Substitutions in a minibinder against a Symbiodinium ATP-grasp protein

The starting design is a 90-residue minibinder that sits against an ATP-grasp domain-containing protein from Symbiodinium, shown here as what may be a single domain.

Target: MISEYRVYVVRGEIRAVCHYKGPSEGLGALDVTVVEEAVQTLCKSPEGEGLAGFGMDFAVLEEGTCLVEVNDGFSLGKYEGISGQDYTDLLVARWQSLMQSAA

Starting design: MSKYDIKEVKKIVKKKKIKIKVTYEYNKKGKLVGVDIKASGDLLTAMLMPPIYLEIIKKIAPEFADEFEDALDEIESNPKFRKILEKLLN

Predicted structure:
């Protein structure tokens, strides 16, 4: 494992890409095409329907960028690289989706 | 603030044995730069989180706390939010 990143997504839109471990350049650089494809795949899937606000943790390995974990918005901390407003938007979106589905 | 304040929420969390883990992260200079949050994925826990998030934001981003609180108050004042939470507690 060379590096780790957390990606914050609100209603299908990437709001922040936060590097938090390892080198961010060279071999540790994140493949943004992999990230974008993973976000779209989840948002179009039944599993992603209704999440609205979530995080994705990626690791960069020797073989490339890999999705490690999807974090529900209610179980998602805040790193320095996401603004207060974007983090708020994520949580609000997740609560709104929760209330829609729990009806 | 909300219909349930932080003191009431903490009592419910303890009674229901809900687990919420908050880890504060510091840079090499000792500055607080983030927080990791791990909470149960069930509906009741999600509905109880607003006062807990507010306490966390007041610590890690105090300059934004007022705006964050306003957003949470709007969510918590929604009758649907209140109805769902009361149903889960009873």
């Amino acid at each position: 494992m060379i590096s780790e990143y957390r990606v914050y997504v609100v209603r299908g839109e990437i709001r922040a890409v936060c590097h938090y471990k390892g080198p961010s350049e060279g071999l540790g650089a994140l493949d943004v095409t992999v990230v974008e494809e993973a976000v779209q795949t989840l948002c179009k899937s039944p599993e992603g329907e209704g999440l609205a606000g979530f995080g994705m943790d990626f690791a960069v390995l020797e073989e490339g960028t890999c999705l490690v974990e999807v974090n529900d918005g209610f179980s998602l901390g805040k790193y320095e690289g996401i603004s207060g407003q974007d983090y708020t938007d994520l949580l609000v979106a997740r609560w709104q989706s929760l209330m829609q589905s729990a009806a | 603030m909300s219909k349930y304040d932080i003191k009431e929420v903490k009592k419910i969390v303890k009674k229901k044995k809900i687990k919420i883990k908050v880890t504060y992260e510091y840079n090499k200079k000792g500055k607080l730069v983030g927080v990791d949050i791990k909470a149960s994925g069930d509906l009741l826990t999600a509905m109880l989180m607003p006062p807990i998030y507010l306490e966390i934001i007041k610590k890690i981003a105090p300059e934004f706390a007022d705006e964050f609180e306003d957003a949470l108050d709007e969510i918590e004042s929604n009758p649907k939010f209140r109805k769902i939470l009361e149903k889960l507690l009873n």

The binder's second strand runs along the target loop from S75 to E80, joined by backbone hydrogen bonds. Its second, third and fourth helices cover target F74 and the helical face bearing Y87, L91, W95, L98 and M99. All structures and outcomes here come from computation, not experiment.

Each design is built on and compared with the template, the best design so far. Below, residues belong to the binder unless marked as the target's.

1. What does M49F do in helix 2, where methionine only grazes target F74 and W95? It is predicted to diminish binding greatly. The ring meets target F74, but Y53 and K80 each lose a hydrogen bond to the target backbone. A rigid ring here may disturb the helix's seating.

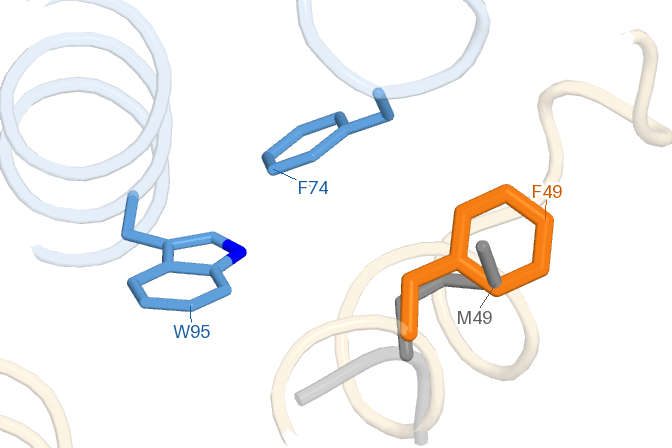
M49F beside target F74 and W95, with the old side chain gray, the new one orange and target residues blue. The close-ups each come from a single predicted structure, whose polar contacts are dashed; some don't hold up in repeat predictions, and the text doesn't count them.

2. How does I57F fare in helix 2, where isoleucine rests on target Y87? It scores above the template and replaces it. Phenylalanine reaches both target Y87 and K78, and Y53 gains a hydrogen bond to the backbone of target L76. The larger ring probably fills the space between the target's loop and helix.

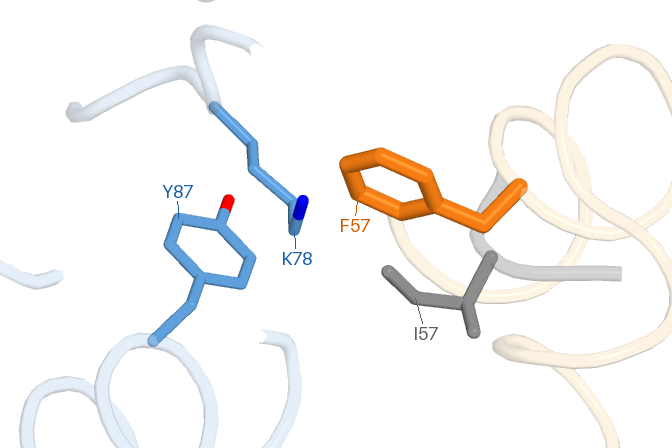
I57F with target K78 and Y87.

3. In helix 4, F81 lies against target M99; what follows from F81H? Predicted binding diminishes. Histidine still touches target M99, but N78 no longer does, and Y53 loses contact with target W95. A smaller, more polar ring likely suits this oily patch less well.

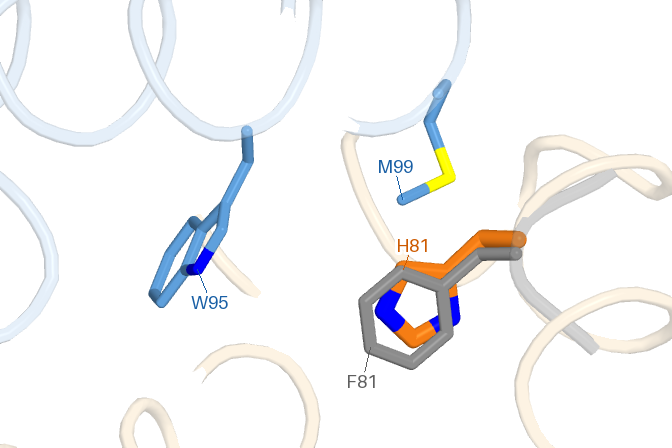
F81H with target W95 and M99.

4. What of I37V with F57L, where strand residue I37 touches target G77 and F57 spans target K78 and Y87? The design scores level with the template, which stays. V37 meets target S75 and L76, and L57 meets target Y87 and L91, while salt bridges to target R6 and E80 disappear. Gains and losses may cancel.

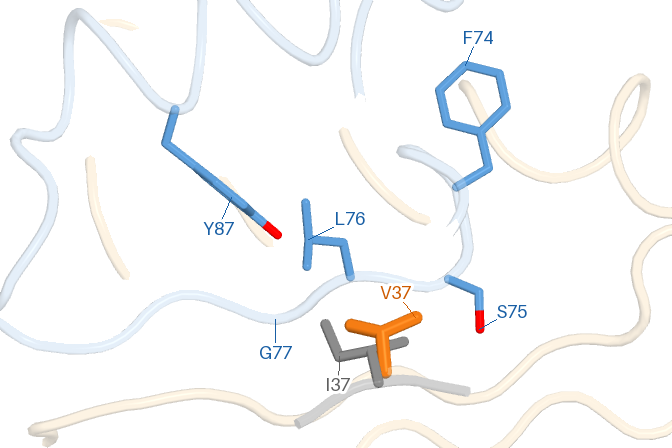
I37V with target F74, S75, L76, G77 and Y87.

5. A46 touches target F74 and hydrogen-bonds through its backbone to target W95, while A71 skims target T88 and V92; what do A46I and A71T do together? They score far below the template. I46 adds contact with target L98 but loses the hydrogen bond, and Y53 and L72 part from target W95. T71 remains peripheral. Crowding at 46 is plausible, though neither substitution is tested alone.

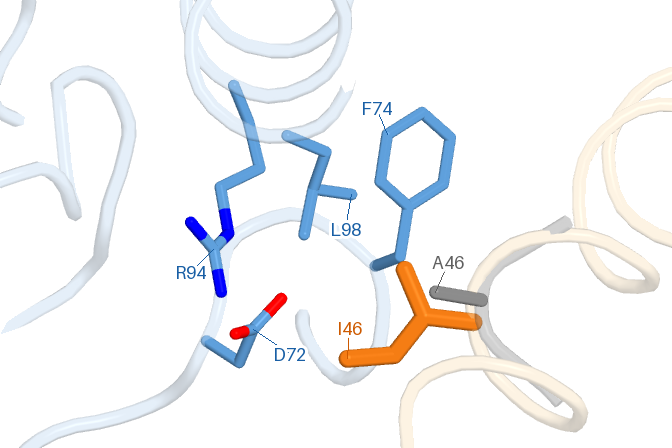
A46I with target D72, F74, R94 and L98.

6. What happens with Y53V, at a tyrosine that contacts target F74, L91 and W95 and hydrogen-bonds to the backbone of target F74 and L76? Predicted binding diminishes sharply. Valine only brushes target Y87 and L91. Short and lacking a hydroxyl, it probably leaves a cavity as well as unpartnered backbone groups.

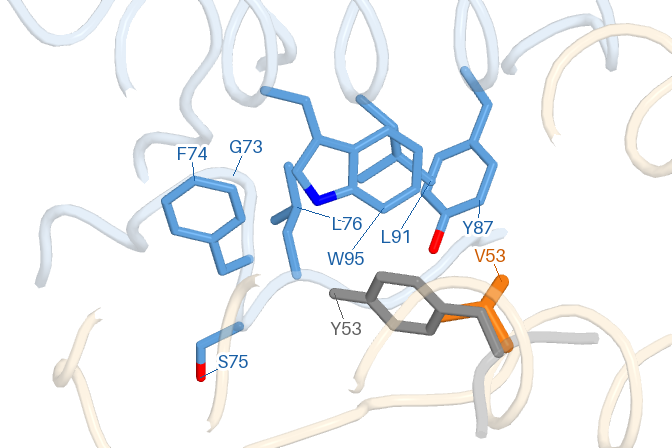
Y53V with target F74, L76, L91, W95 and their neighbours.

7. How do E25R and V35I perform, given that E25 leans on target Y79 and V35 pairs with the backbone of target K78? The pair scores below the template. R25 reaches target Y20 as well as Y79, and I35 keeps the backbone pairing, but Y53 trades its packing against target F74 and W95 for Y87. That shift may explain the drop, whichever substitution causes it.

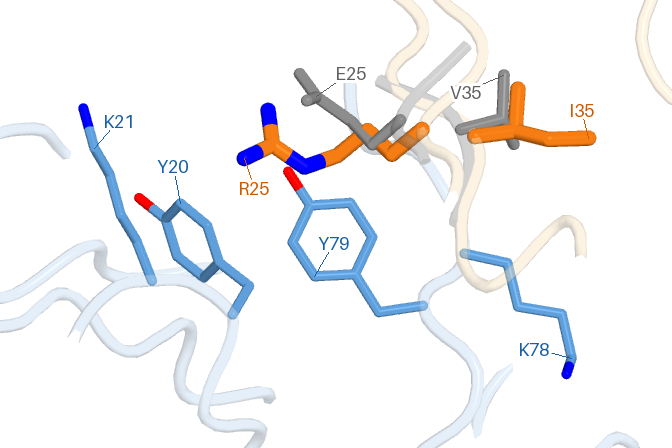
V35I and E25R with target Y20, K21, K78 and Y79.

8. Where does M47F lead, at a helix 2 methionine that just reaches target L98? It is predicted to boost binding and becomes the template. The ring lies across target L98 and M99, probably covering hydrophobic surface that methionine leaves exposed.

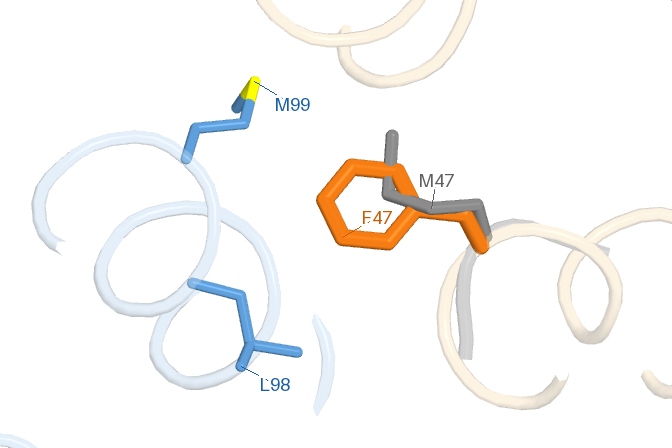
M47F with target L98 and M99.

9. What is the effect of D70K, at a helix 3 aspartate with no lasting hold on the target? Predicted binding is essentially unchanged, and the template stays. Lysine finds no partner either, so the reversed charge is probably too remote to matter.

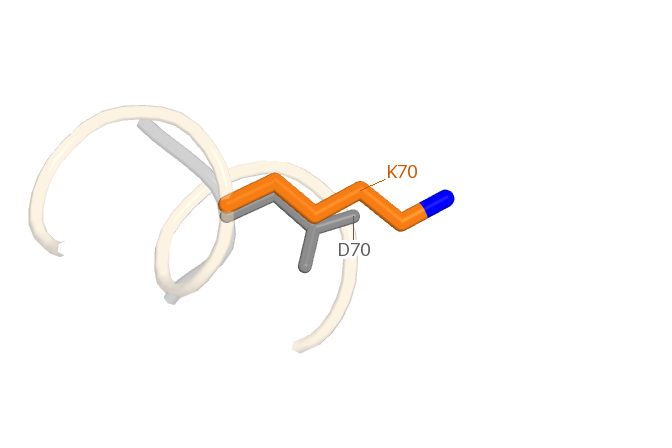
D70K, with no target residue near enough to be drawn.

10. K31 forms a salt bridge with target E80, and A39 a backbone hydrogen bond with target S75; what comes of K31L with A39V? The design scores about the same, so neither is kept. L31 loses touch with the target, while V39 keeps the hydrogen bond and nestles against target F74 and S75. Either both changes matter little or they offset each other.

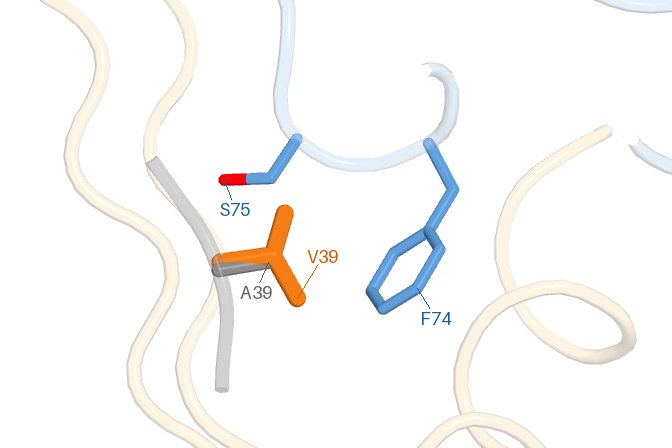
A39V with target F74 and S75.

11. How does I75R do in helix 3, where isoleucine sits against target V92 and W95? It scores far below the template. Arginine retains only target W95, which loses its hydrogen bond with A46 and its contact with Y53. A long, charged side chain probably disrupts this hydrophobic cluster.

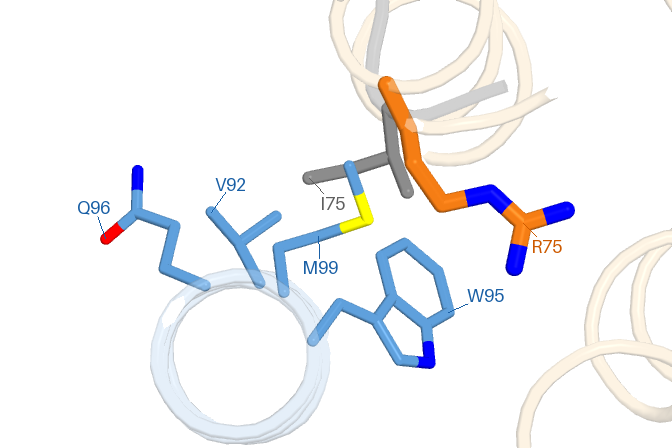
I75R with target V92, W95, Q96 and M99.

12. What about F68M with I84M, where F68 covers target T88 and L91, and I84 covers target M99 and A102? Together they are predicted to diminish binding. M68 touches target Y87 instead, and M84 keeps only target A102. The flexible methionines may fit less snugly, but their separate effects are unknown.

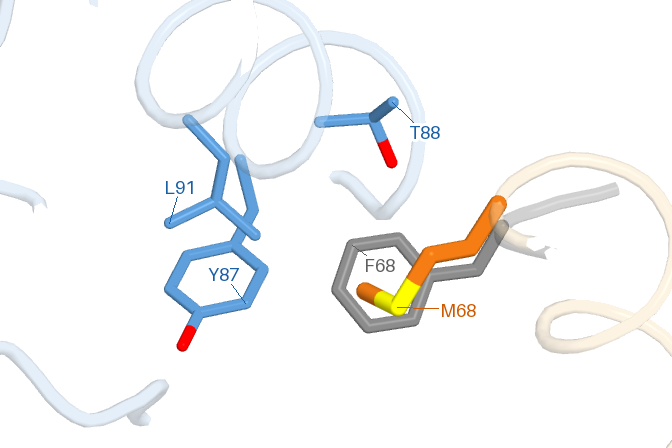
F68M with target Y87, T88 and L91.

13. What results from N78S, at a loop asparagine that rests against target M99? The design scores on a par with the template and is not adopted. Serine hardly reaches target M99, suggesting that this contact contributes little.

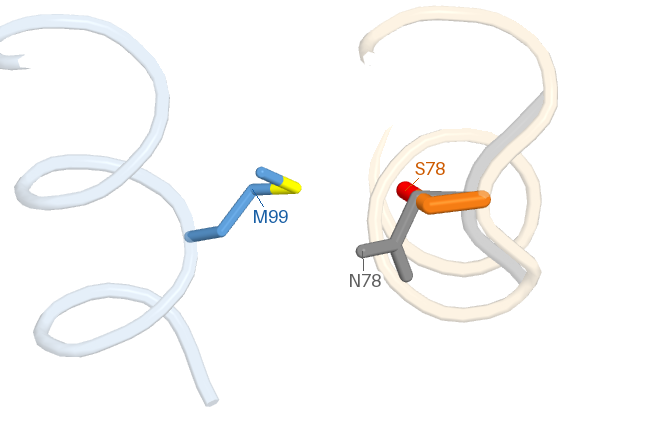
N78S with target M99.

14. How does M49Y fare, with methionine still in glancing contact with target F74 and W95? Predicted binding diminishes steeply. Tyrosine presses against target F74, and Y53 loses target W95. Together with design 1, this suggests that an aromatic ring at 49 upsets the neighbouring fit.

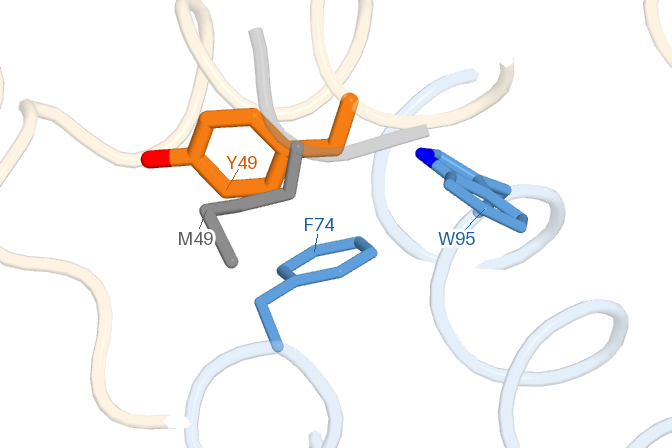
M49Y with target F74 and W95.

15. What do I37V and A61D achieve, where I37 touches target G77 and loop residue A61 makes no persistent contact? The pair scores above the template, and both are carried forward. V37 keeps target G77 and gains a backbone hydrogen bond to target S75, F64 gains target K78, and D61 stays clear of the target. The strand may settle more closely, but neither substitution can be credited alone.

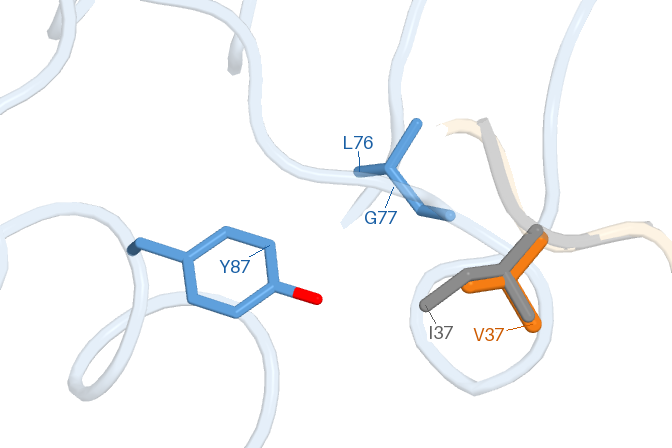
I37V with target L76, G77 and Y87.

16. E25 lies on target Y79, while K38 forms a salt bridge with target E69 and a hydrogen bond with target N71, close to the like-charged target R6; what do E25M and K38Y do? Predicted binding holds steady, and the template stays. M25 keeps target Y79, whereas Y38 gives up the lysine's bonds and only skims target S75. Relief of charge repulsion and new contacts between D36 and target Y79 may compensate.

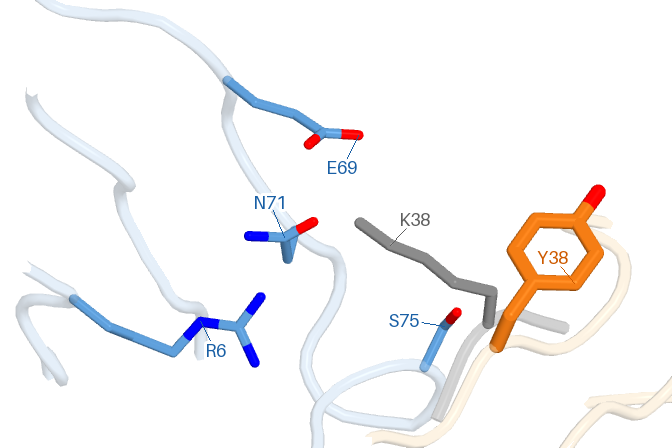
K38Y with target R6, E69, N71 and S75.

17. What does A39Y bring, at the alanine whose backbone bonds to target S75? It scores far below the template. Tyrosine keeps that bond and contacts target F74 and S75, but V37 loses its hydrogen bond and I84 leaves target M99 and A102. Since valine appears tolerated in design 10, the larger ring may be levering the binder out of position.

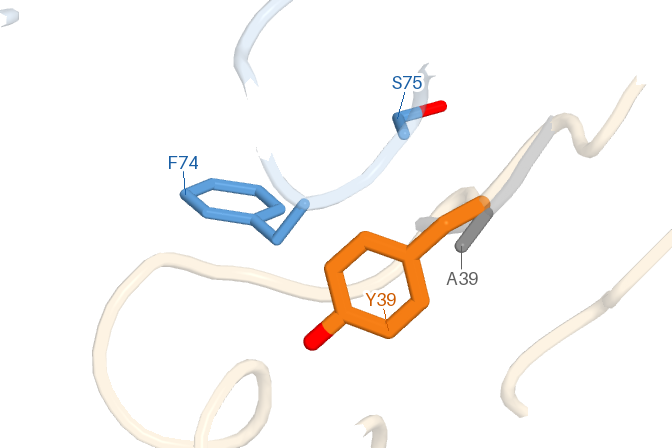
A39Y with target F74 and S75.

18. What changes with E25N, where glutamate rests on target Y79? Predicted binding hardly moves, and the template stays. Asparagine hydrogen-bonds to target Y79, so a negative charge seems unnecessary here.

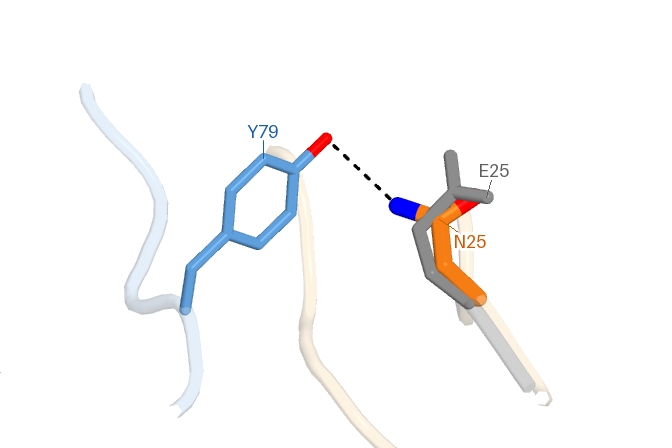
E25N with target Y79.

The best design overall is design 15, carrying I37V, M47F, I57F and A61D. It scores far above the start, and its interface is predicted with confidence.

Final design: MSKYDIKEVKKIVKKKKIKIKVTYEYNKKGKLVGVDVKASGDLLTAFLMPPIYLEIFKKIDPEFADEFEDALDEIESNPKFRKILEKLLN

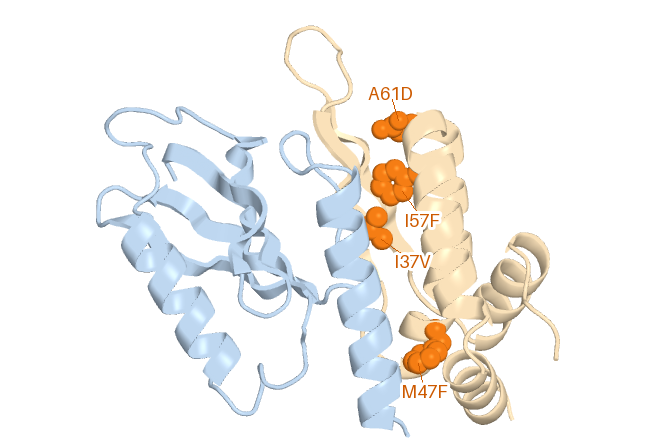
The final complex, with the target pale blue, the binder pale orange and side chains that differ from the start as orange spheres.

The predictions favor a binder that pairs a strand with the target's S75 to E80 loop and covers the adjoining helix with well-fitted hydrophobic side chains. Tyrosine at 53 is central, combining packing against target F74, L91 and W95 with hydrogen bonds to the loop. Phenylalanine is favored at 57 against target K78 and Y87, at 47 against target L98 and M99, and at 81 against target W95 and M99. Isoleucine suits 75, beside target V92 and W95. Evidence from paired substitutions alone supports V37 with D61, and keeping A46, F68 and I84.

The predictions disfavor aromatic rings at 49, a large ring at 39, a short side chain at 53, and polar or charged replacements at 75 and 81. Positions 70 and 78 tolerate the changes tried, and 25 accepts asparagine. Extra bulk appears useful where it fills open surface, and costly where it unsettles the strand pairing or the cluster around target W95.